The target is a YlxP-like protein from Bhargavaea, or possibly one domain of it, with this sequence: MIVAAECEFFLYDTHSLKEKRAILQRMLTRARQQFNVSIAETDHQDLWQRAGITLAAASSSGTVAEREIDRVLNFLMSHSGWEMTSSKKYHL

The starting binder is a nanobody, numbered sequentially along its chain: QVQLVETGGGLVQPGGSLRLSCAASGFTFSDAGMGWARQVPGKGLEWVSYINSGGRIYYQDSVKGRFTISRDNAKSTVYLQMNSLKPEDTAVYYCATFYRKGGPFDNEESWGQGTQVTVSS

Nobody has measured binding here; every structure and effect you'll see is a computed prediction.

In round one, Tyr59Asn/Pro104Trp is expected to weaken binding sharply. The binder's Tyr59, in CDR2, only grazes the target's His15, and Pro104, in CDR3, only grazes its Met77. Yet the variant has no reliable placement on the target, which such light contacts don't explain. Trading a rigid proline for bulky tryptophan could reshape the loop, but we can't separate the two substitutions.

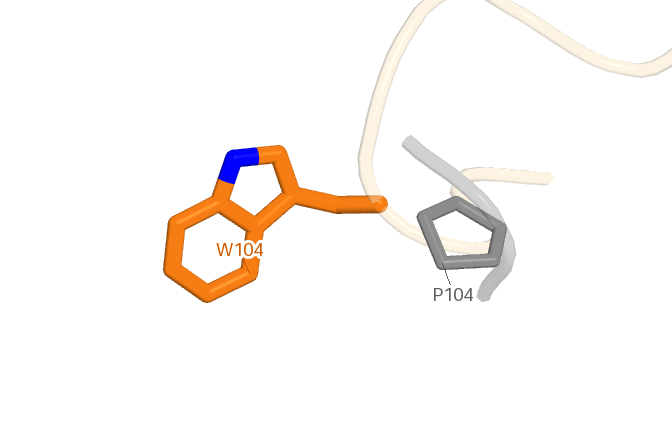
Pro104Trp overlaid on the earlier pose, with the old side chain gray and the new one orange; target residues, blue in these close-ups, are too distant to appear. These views use one predicted model apiece and draw its polar contacts as dashes; the description keeps to bonds found in a majority of the models.

Round two, Asn52Leu, leaves the binder's predicted hold much looser than the current lead's. Asn52, in CDR2, hydrogen-bonds to the target's Tyr12. Leucine is similar in size, but its side chain can't make that bond, and no convincing complex emerges. This substitution comes alone, so we can infer that the polar amide matters here.

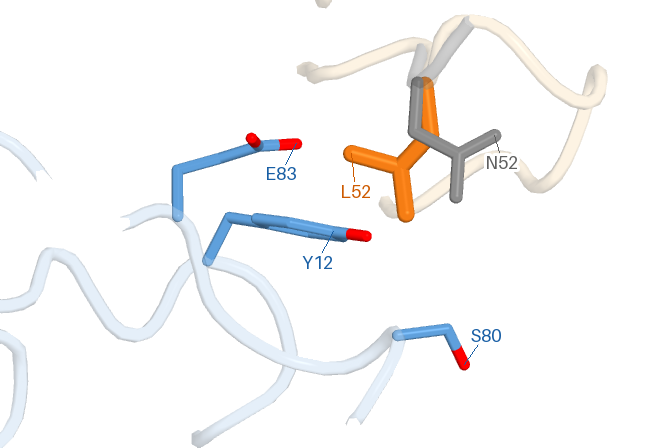
Asn52Leu overlaid on the earlier pose, beside target Tyr12, Ser80 and Glu83.

Let's talk about Tyr59Val/Glu109Asn, round three. It hurts predicted binding, and the pose becomes uncertain. Besides changing the residue that brushes target His15, it removes a salt bridge between Glu109, in CDR3, and the target's Arg50. Asparagine is shorter and uncharged, so that lost pairing is a plausible cause, though Val59 may contribute.

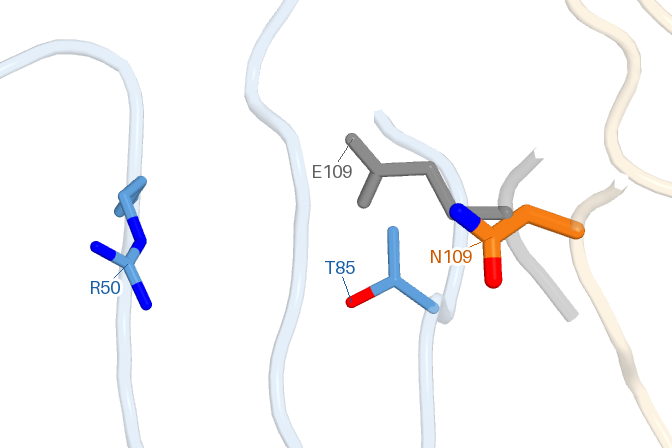
Glu109Asn with target Arg50 and Thr85.

In round four, the modelled effect of Arg56Phe/Phe105Ile/Glu108Asp is strongly detrimental. Arg56, in CDR2, forms a salt bridge with target Asp13 and a hydrogen bond to Ser80, and a phenylalanine side chain offers neither. Phe105, in CDR3, rests against the target's helical residues Asp70, Leu73, Asn74 and Met77, while its backbone hydrogen-bonds to Ser87. The binder's Glu108 merely skims target Thr85. With both loops altered and no dependable pose, we can't apportion the loss.

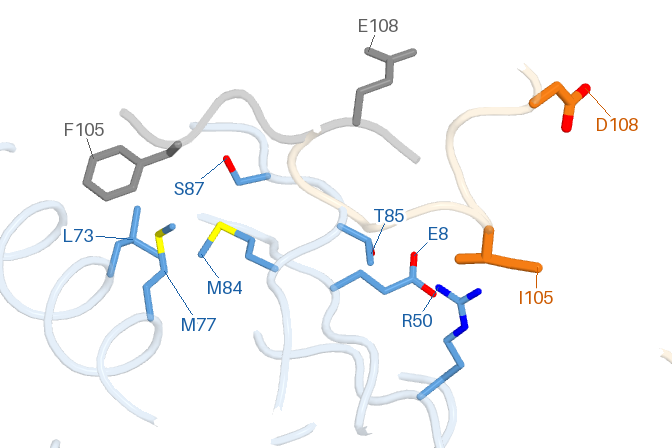
Phe105Ile and Glu108Asp overlaid on the earlier pose, near target Arg50, Leu73, Met77, Thr85 and Ser87.

Round five, Tyr58Ser/Glu109Tyr, is expected to weaken binding greatly. Tyr58, in CDR2, lies against the target's Tyr12 and Asp13, and serine takes its ring away. Tyrosine at 109, meanwhile, has no negative charge to offer target Arg50. The variant finds no settled position, and either substitution could be responsible.

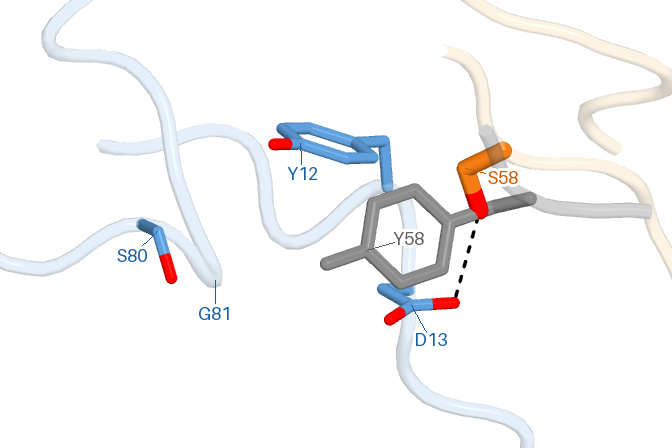
Tyr58Ser with target Tyr12, Asp13, Ser80 and Gly81.

Round six, Asp31Lys/Tyr58His/Phe105Ser, leaves the computed hold far looser, with no trustworthy pose. Asp31, in CDR1, has no lasting contact with the target. Histidine puts a smaller, more polar ring where Tyr58 meets target Tyr12 and Asp13, and serine strips away the aromatic surface that Phe105 lays on Leu73 and Met77. That lost packing is a reasonable suspect, though it isn't tested alone.

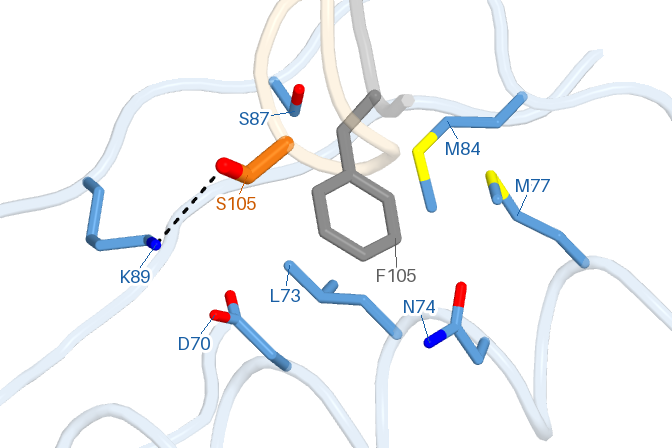
Phe105Ser with target Asp70, Leu73, Asn74, Met77 and Ser87.

Let's turn to Tyr58Gln, round seven. It badly hurts predicted binding, all by itself. Glutamine can form hydrogen bonds, but the variant no longer docks convincingly. Perhaps its long, flexible side chain fits poorly where the flat ring sat against target Tyr12 and Asp13. Being polar is evidently not enough at this position.

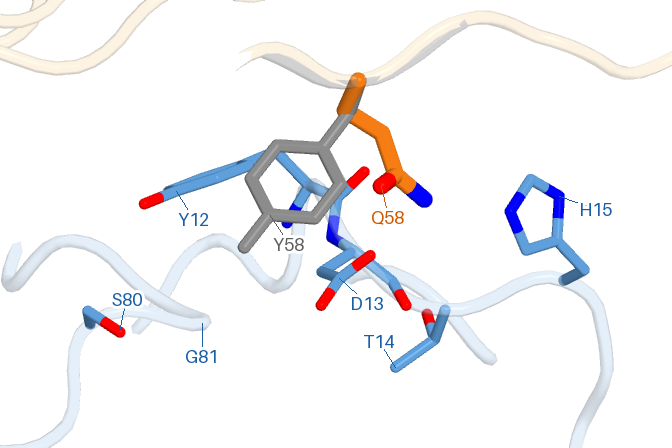
Tyr58Gln overlaid on the earlier pose, beside target Tyr12, Asp13, His15 and Ser80.

In round eight, the effect of Pro104Tyr/Phe105Ala on predicted binding is detrimental. Alanine is too small to cover the target helix as Phe105 does, while tyrosine replaces the proline at the edge of target Met77. The pose is uncertain, so we have no sign that a ring one position earlier can stand in for the missing one.

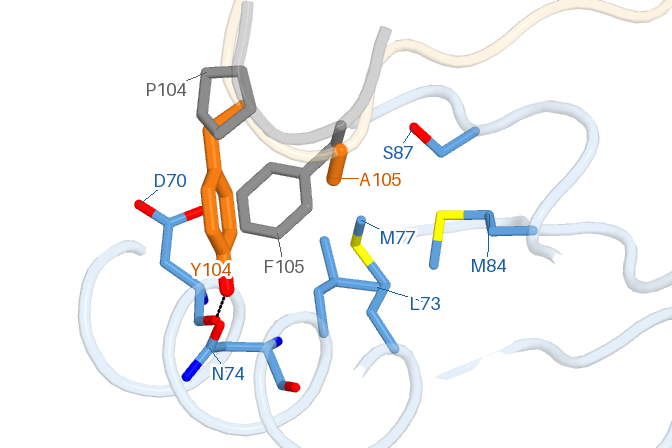
Pro104Tyr and Phe105Ala with target Asp70, Leu73, Asn74 and Met77.

Round nine, Asp31Lys/Tyr58Ser, is expected to improve binding, and this variant becomes the current lead. Position 31 still makes no steady contact. Ser58 stays against target Tyr12 and Asp13, and now hydrogen-bonds to the Tyr12 backbone and to Asp13. Nearby, the binder's Asn52 gains packing against Tyr12, and Arg56 against both residues. A small hydroxyl side chain may let CDR2 nestle closer than glutamine would, although we can't exclude a contribution from Lys31. Ser58 also appeared in round five, which now casts suspicion on Glu109Tyr there.

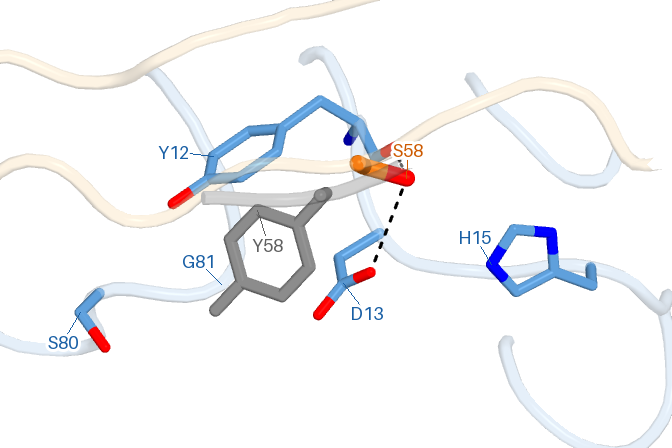
Tyr58Ser with target Tyr12, Asp13, His15, Ser80 and Gly81.

Round ten, Phe105Leu, leaves the predicted hold looser than that of our new lead. Leucine keeps contact with target Leu73 and reaches Lys89, but loses Asp70, Asn74, Met77 and the backbone hydrogen bond to Ser87. The binder's Pro104 now leans on Met77, without making up the difference. I read this as a site that needs the breadth of an aromatic ring as well as its hydrophobicity, which fits the earlier variants carrying isoleucine, serine and alanine.

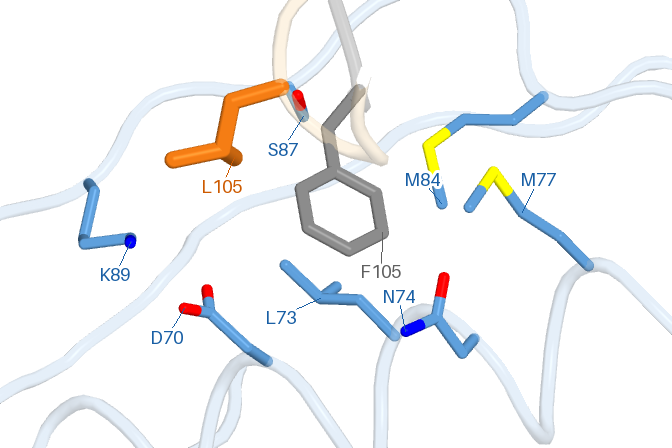
Phe105Leu with target Asp70, Leu73, Asn74, Met77, Ser87 and Lys89.

Now consider Glu109Gly, round eleven. It severely hurts modelled binding, and no reliable complex forms. Glycine removes the side chain that pairs with target Arg50, and it may also loosen CDR3. Here position 109 is changed alone, so we have direct evidence that the predictions depend on it. A lost salt bridge would also fit the asparagine and tyrosine variants.

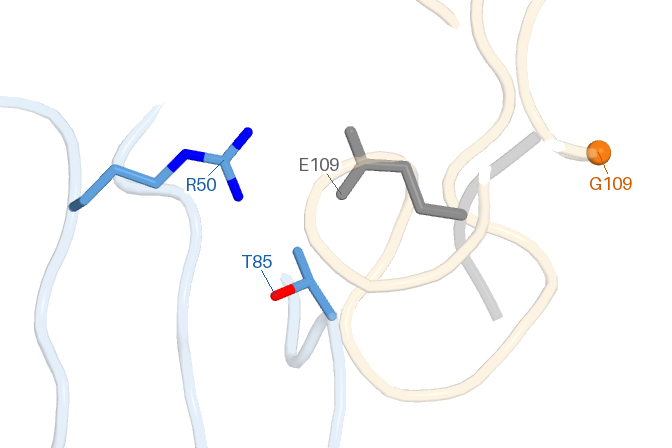
Glu109Gly overlaid on the earlier pose, near target Arg50 and Thr85.

In round twelve, the computed effect of Ile57Tyr/Glu109Gln is heavily detrimental. Ile57, in CDR2, makes only glancing contact with target Asp13, and tyrosine adds bulk there. Glutamine keeps nearly the shape of Glu109 but lacks its charge. The loss of a credible pose again suggests that the charge facing target Arg50 matters, with the caveat that Tyr57 comes along too.

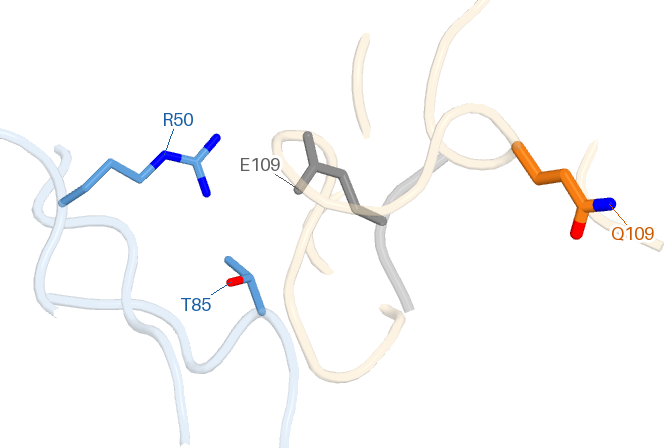
Glu109Gln overlaid on the earlier pose, near target Arg50 and Thr85.

Round thirteen, Asn107Ile, is expected to improve binding greatly, and we carry it forward. In the current lead, Asn107 of CDR3 touches target Met84 and hydrogen-bonds to its backbone. Isoleucine gives up that bond and packs against both Met84 and Thr85. The likely explanation is that a branched, nonpolar side chain covers this stretch of strand better. A hydrogen bond can be worth trading away, since polar groups must shed water to form it.

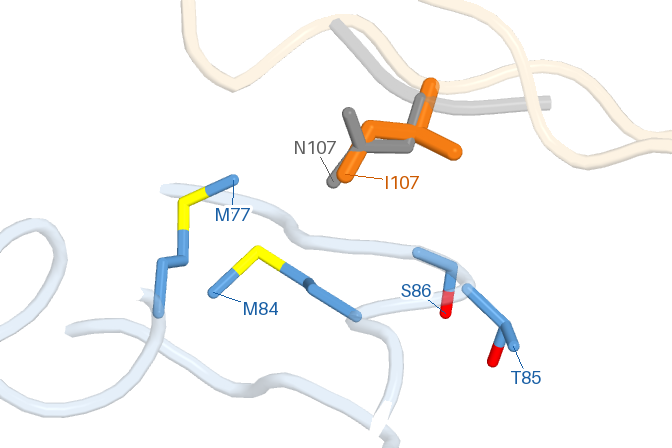
Asn107Ile with target Met77, Met84, Thr85 and Ser86.

Round fourteen, Tyr50Arg/Arg56Gln/Phe98Arg, leaves the predicted hold far looser than the current lead's. The binder's Tyr50, in CDR2, packs against target Phe10, Tyr12 and Glu83 and hydrogen-bonds to Glu83. Phe98, in CDR3, sits on target Phe10 and Thr85. Both rings become charged side chains, which probably suit the Phe10 surface poorly, while Gln56 cannot keep the salt bridge to Asp13. Any of these could explain why the pose is no longer dependable.

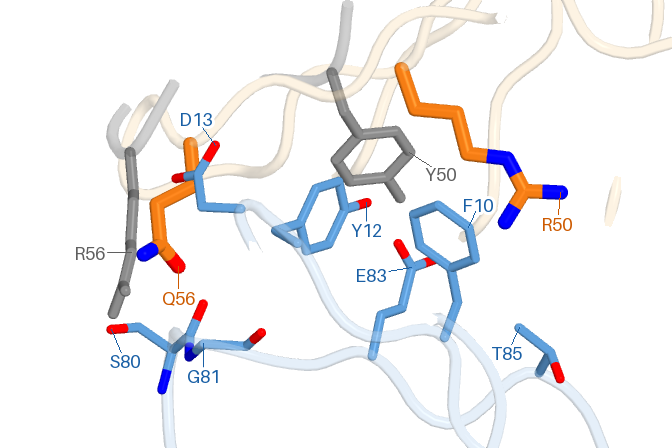
Tyr50Arg and Arg56Gln with target Phe10, Tyr12, Asp13, Ser80 and Glu83.

Let's look at Tyr50Arg/Ser58Arg/Phe98Leu, round fifteen. It greatly hurts predicted binding. You might expect arginines to pair with the target's Glu83 and Asp13, but no convincing pose appears. The binder again loses the rings at 50 and 98 that meet target Phe10, and a long side chain replaces the compact Ser58. Opposite charges apparently don't compensate for those changes taken together.

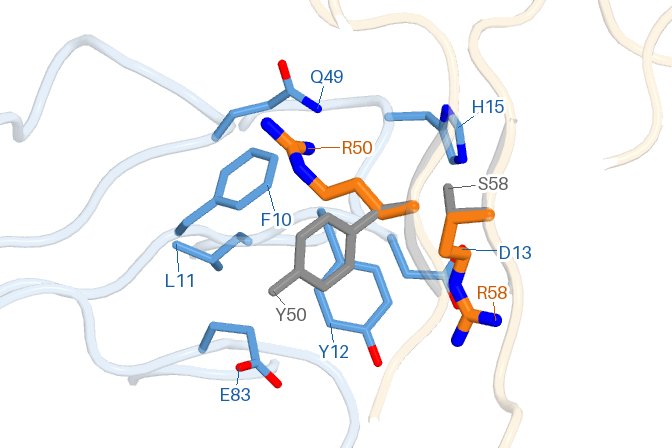
Tyr50Arg and Ser58Arg overlaid on the earlier pose, beside target Phe10, Tyr12, Asp13 and Glu83.

In round sixteen, the modelled effect of Ser58His/Ile107Asn is strongly detrimental, and the placement is uncertain. Restoring asparagine undoes the isoleucine packing on target Met84 and Thr85, a change we've already seen in isolation. Histidine may add to the loss by disturbing the close hydrogen bonding of Ser58 with target Tyr12 and Asp13.

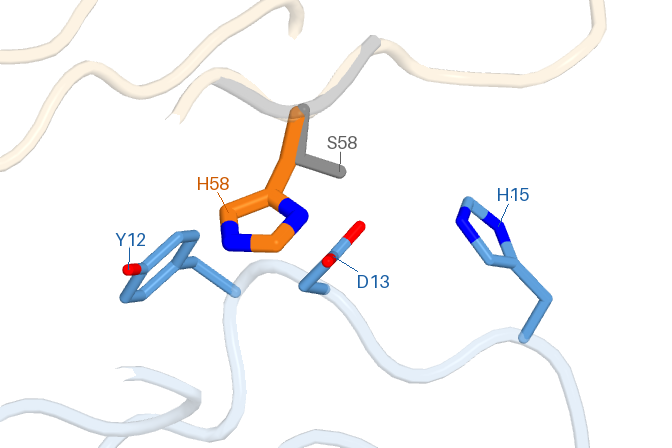
Ser58His overlaid on the earlier pose, beside target Tyr12, Asp13 and His15.

Round seventeen, Arg56Leu/Ser58Asp, is expected to weaken binding by a wide margin. Leucine cannot reproduce the salt bridge from Arg56 to target Asp13 or its hydrogen bond to Ser80, and aspartate at 58 brings a negative charge next to that same Asp13. Attraction plausibly turns into repulsion, though without a secure pose that remains an inference.

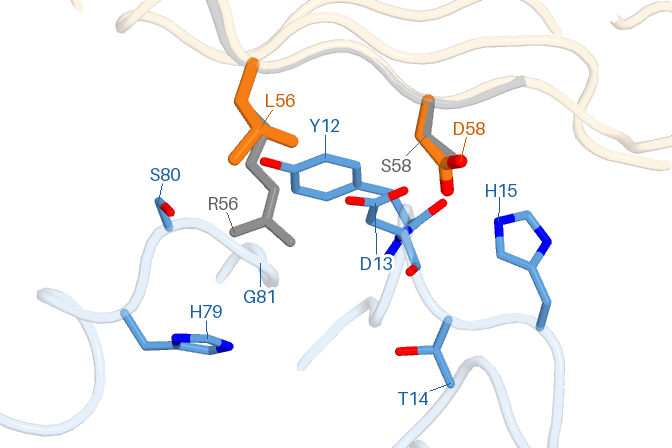
Arg56Leu and Ser58Asp overlaid on the earlier pose, near target Tyr12, Asp13, His15 and Ser80.

Round eighteen, Tyr50Trp/Ser53Ala/Tyr59His, leaves the predicted hold tighter, and the variant takes over as the current lead. Trp50 keeps tyrosine's packing against target Phe10, Tyr12 and Glu83, along with a hydrogen bond to Glu83. Position 53, in CDR2, makes no steady contact before or after, and His59 only brushes target His15, as tyrosine did. The binder's framework Asp61 gains a hydrogen bond to His15. That bond or the larger ring might explain the gain, but no substitution can claim it alone.

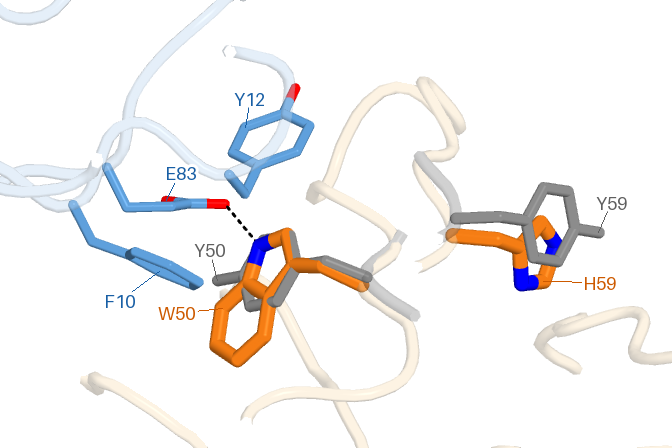
Tyr50Trp and Tyr59His with target Phe10, Tyr12 and Glu83.

That design is the best overall, with a confidently modelled interface and predicted binding far better than at the start. It carries Asp31Lys/Tyr50Trp/Ser53Ala/Tyr58Ser/Tyr59His/Asn107Ile, and here is its sequence: QVQLVETGGGLVQPGGSLRLSCAASGFTFSKAGMGWARQVPGKGLEWVSWINAGGRISHQDSVKGRFTISRDNAKSTVYLQMNSLKPEDTAVYYCATFYRKGGPFDIEESWGQGTQVTVSS

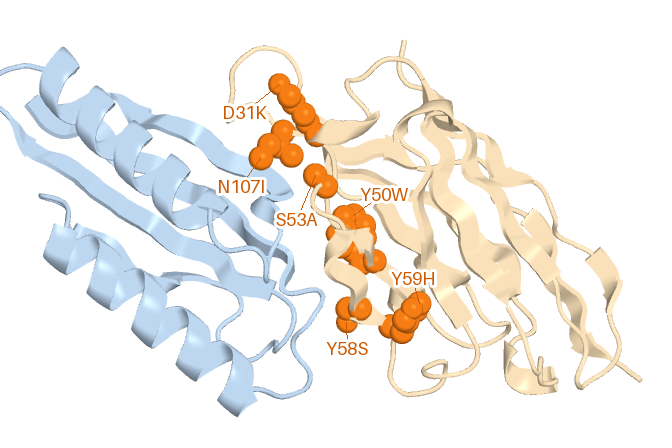
The whole final complex, with the target pale blue, the binder pale orange and side chains that differ from the start as orange spheres.

So what does this target want? Around its Phe10, the predictions favor aromatic side chains: framework Trp47, Phe98, and tryptophan or tyrosine at binder position 50, which also hydrogen-bonds to Glu83. At the target's Tyr12 and Asp13 loop, they favor well-fitted polar groups, namely the amide of Asn52, the positive charge of Arg56 and a small serine at 58, with Asp61 reaching His15. In CDR3, they favor the broad ring of Phe105 against the target helix and nonpolar Ile107 on Met84 and Thr85. They also favor keeping Glu109, since every variant replacing it fares worse, although its salt bridge to target Arg50 is not among the final design's contacts.

The clearest things to avoid, each tested alone, are leucine at binder position 52 or 105, glutamine at 58, glycine at 109 and asparagine in place of Ile107. More tentatively, because these come only in combinations, the predictions argue against removing the charge at 56, putting a charge at 58, replacing Pro104 with a bulky ring, and giving up the aromatic side chains at 50 and 98.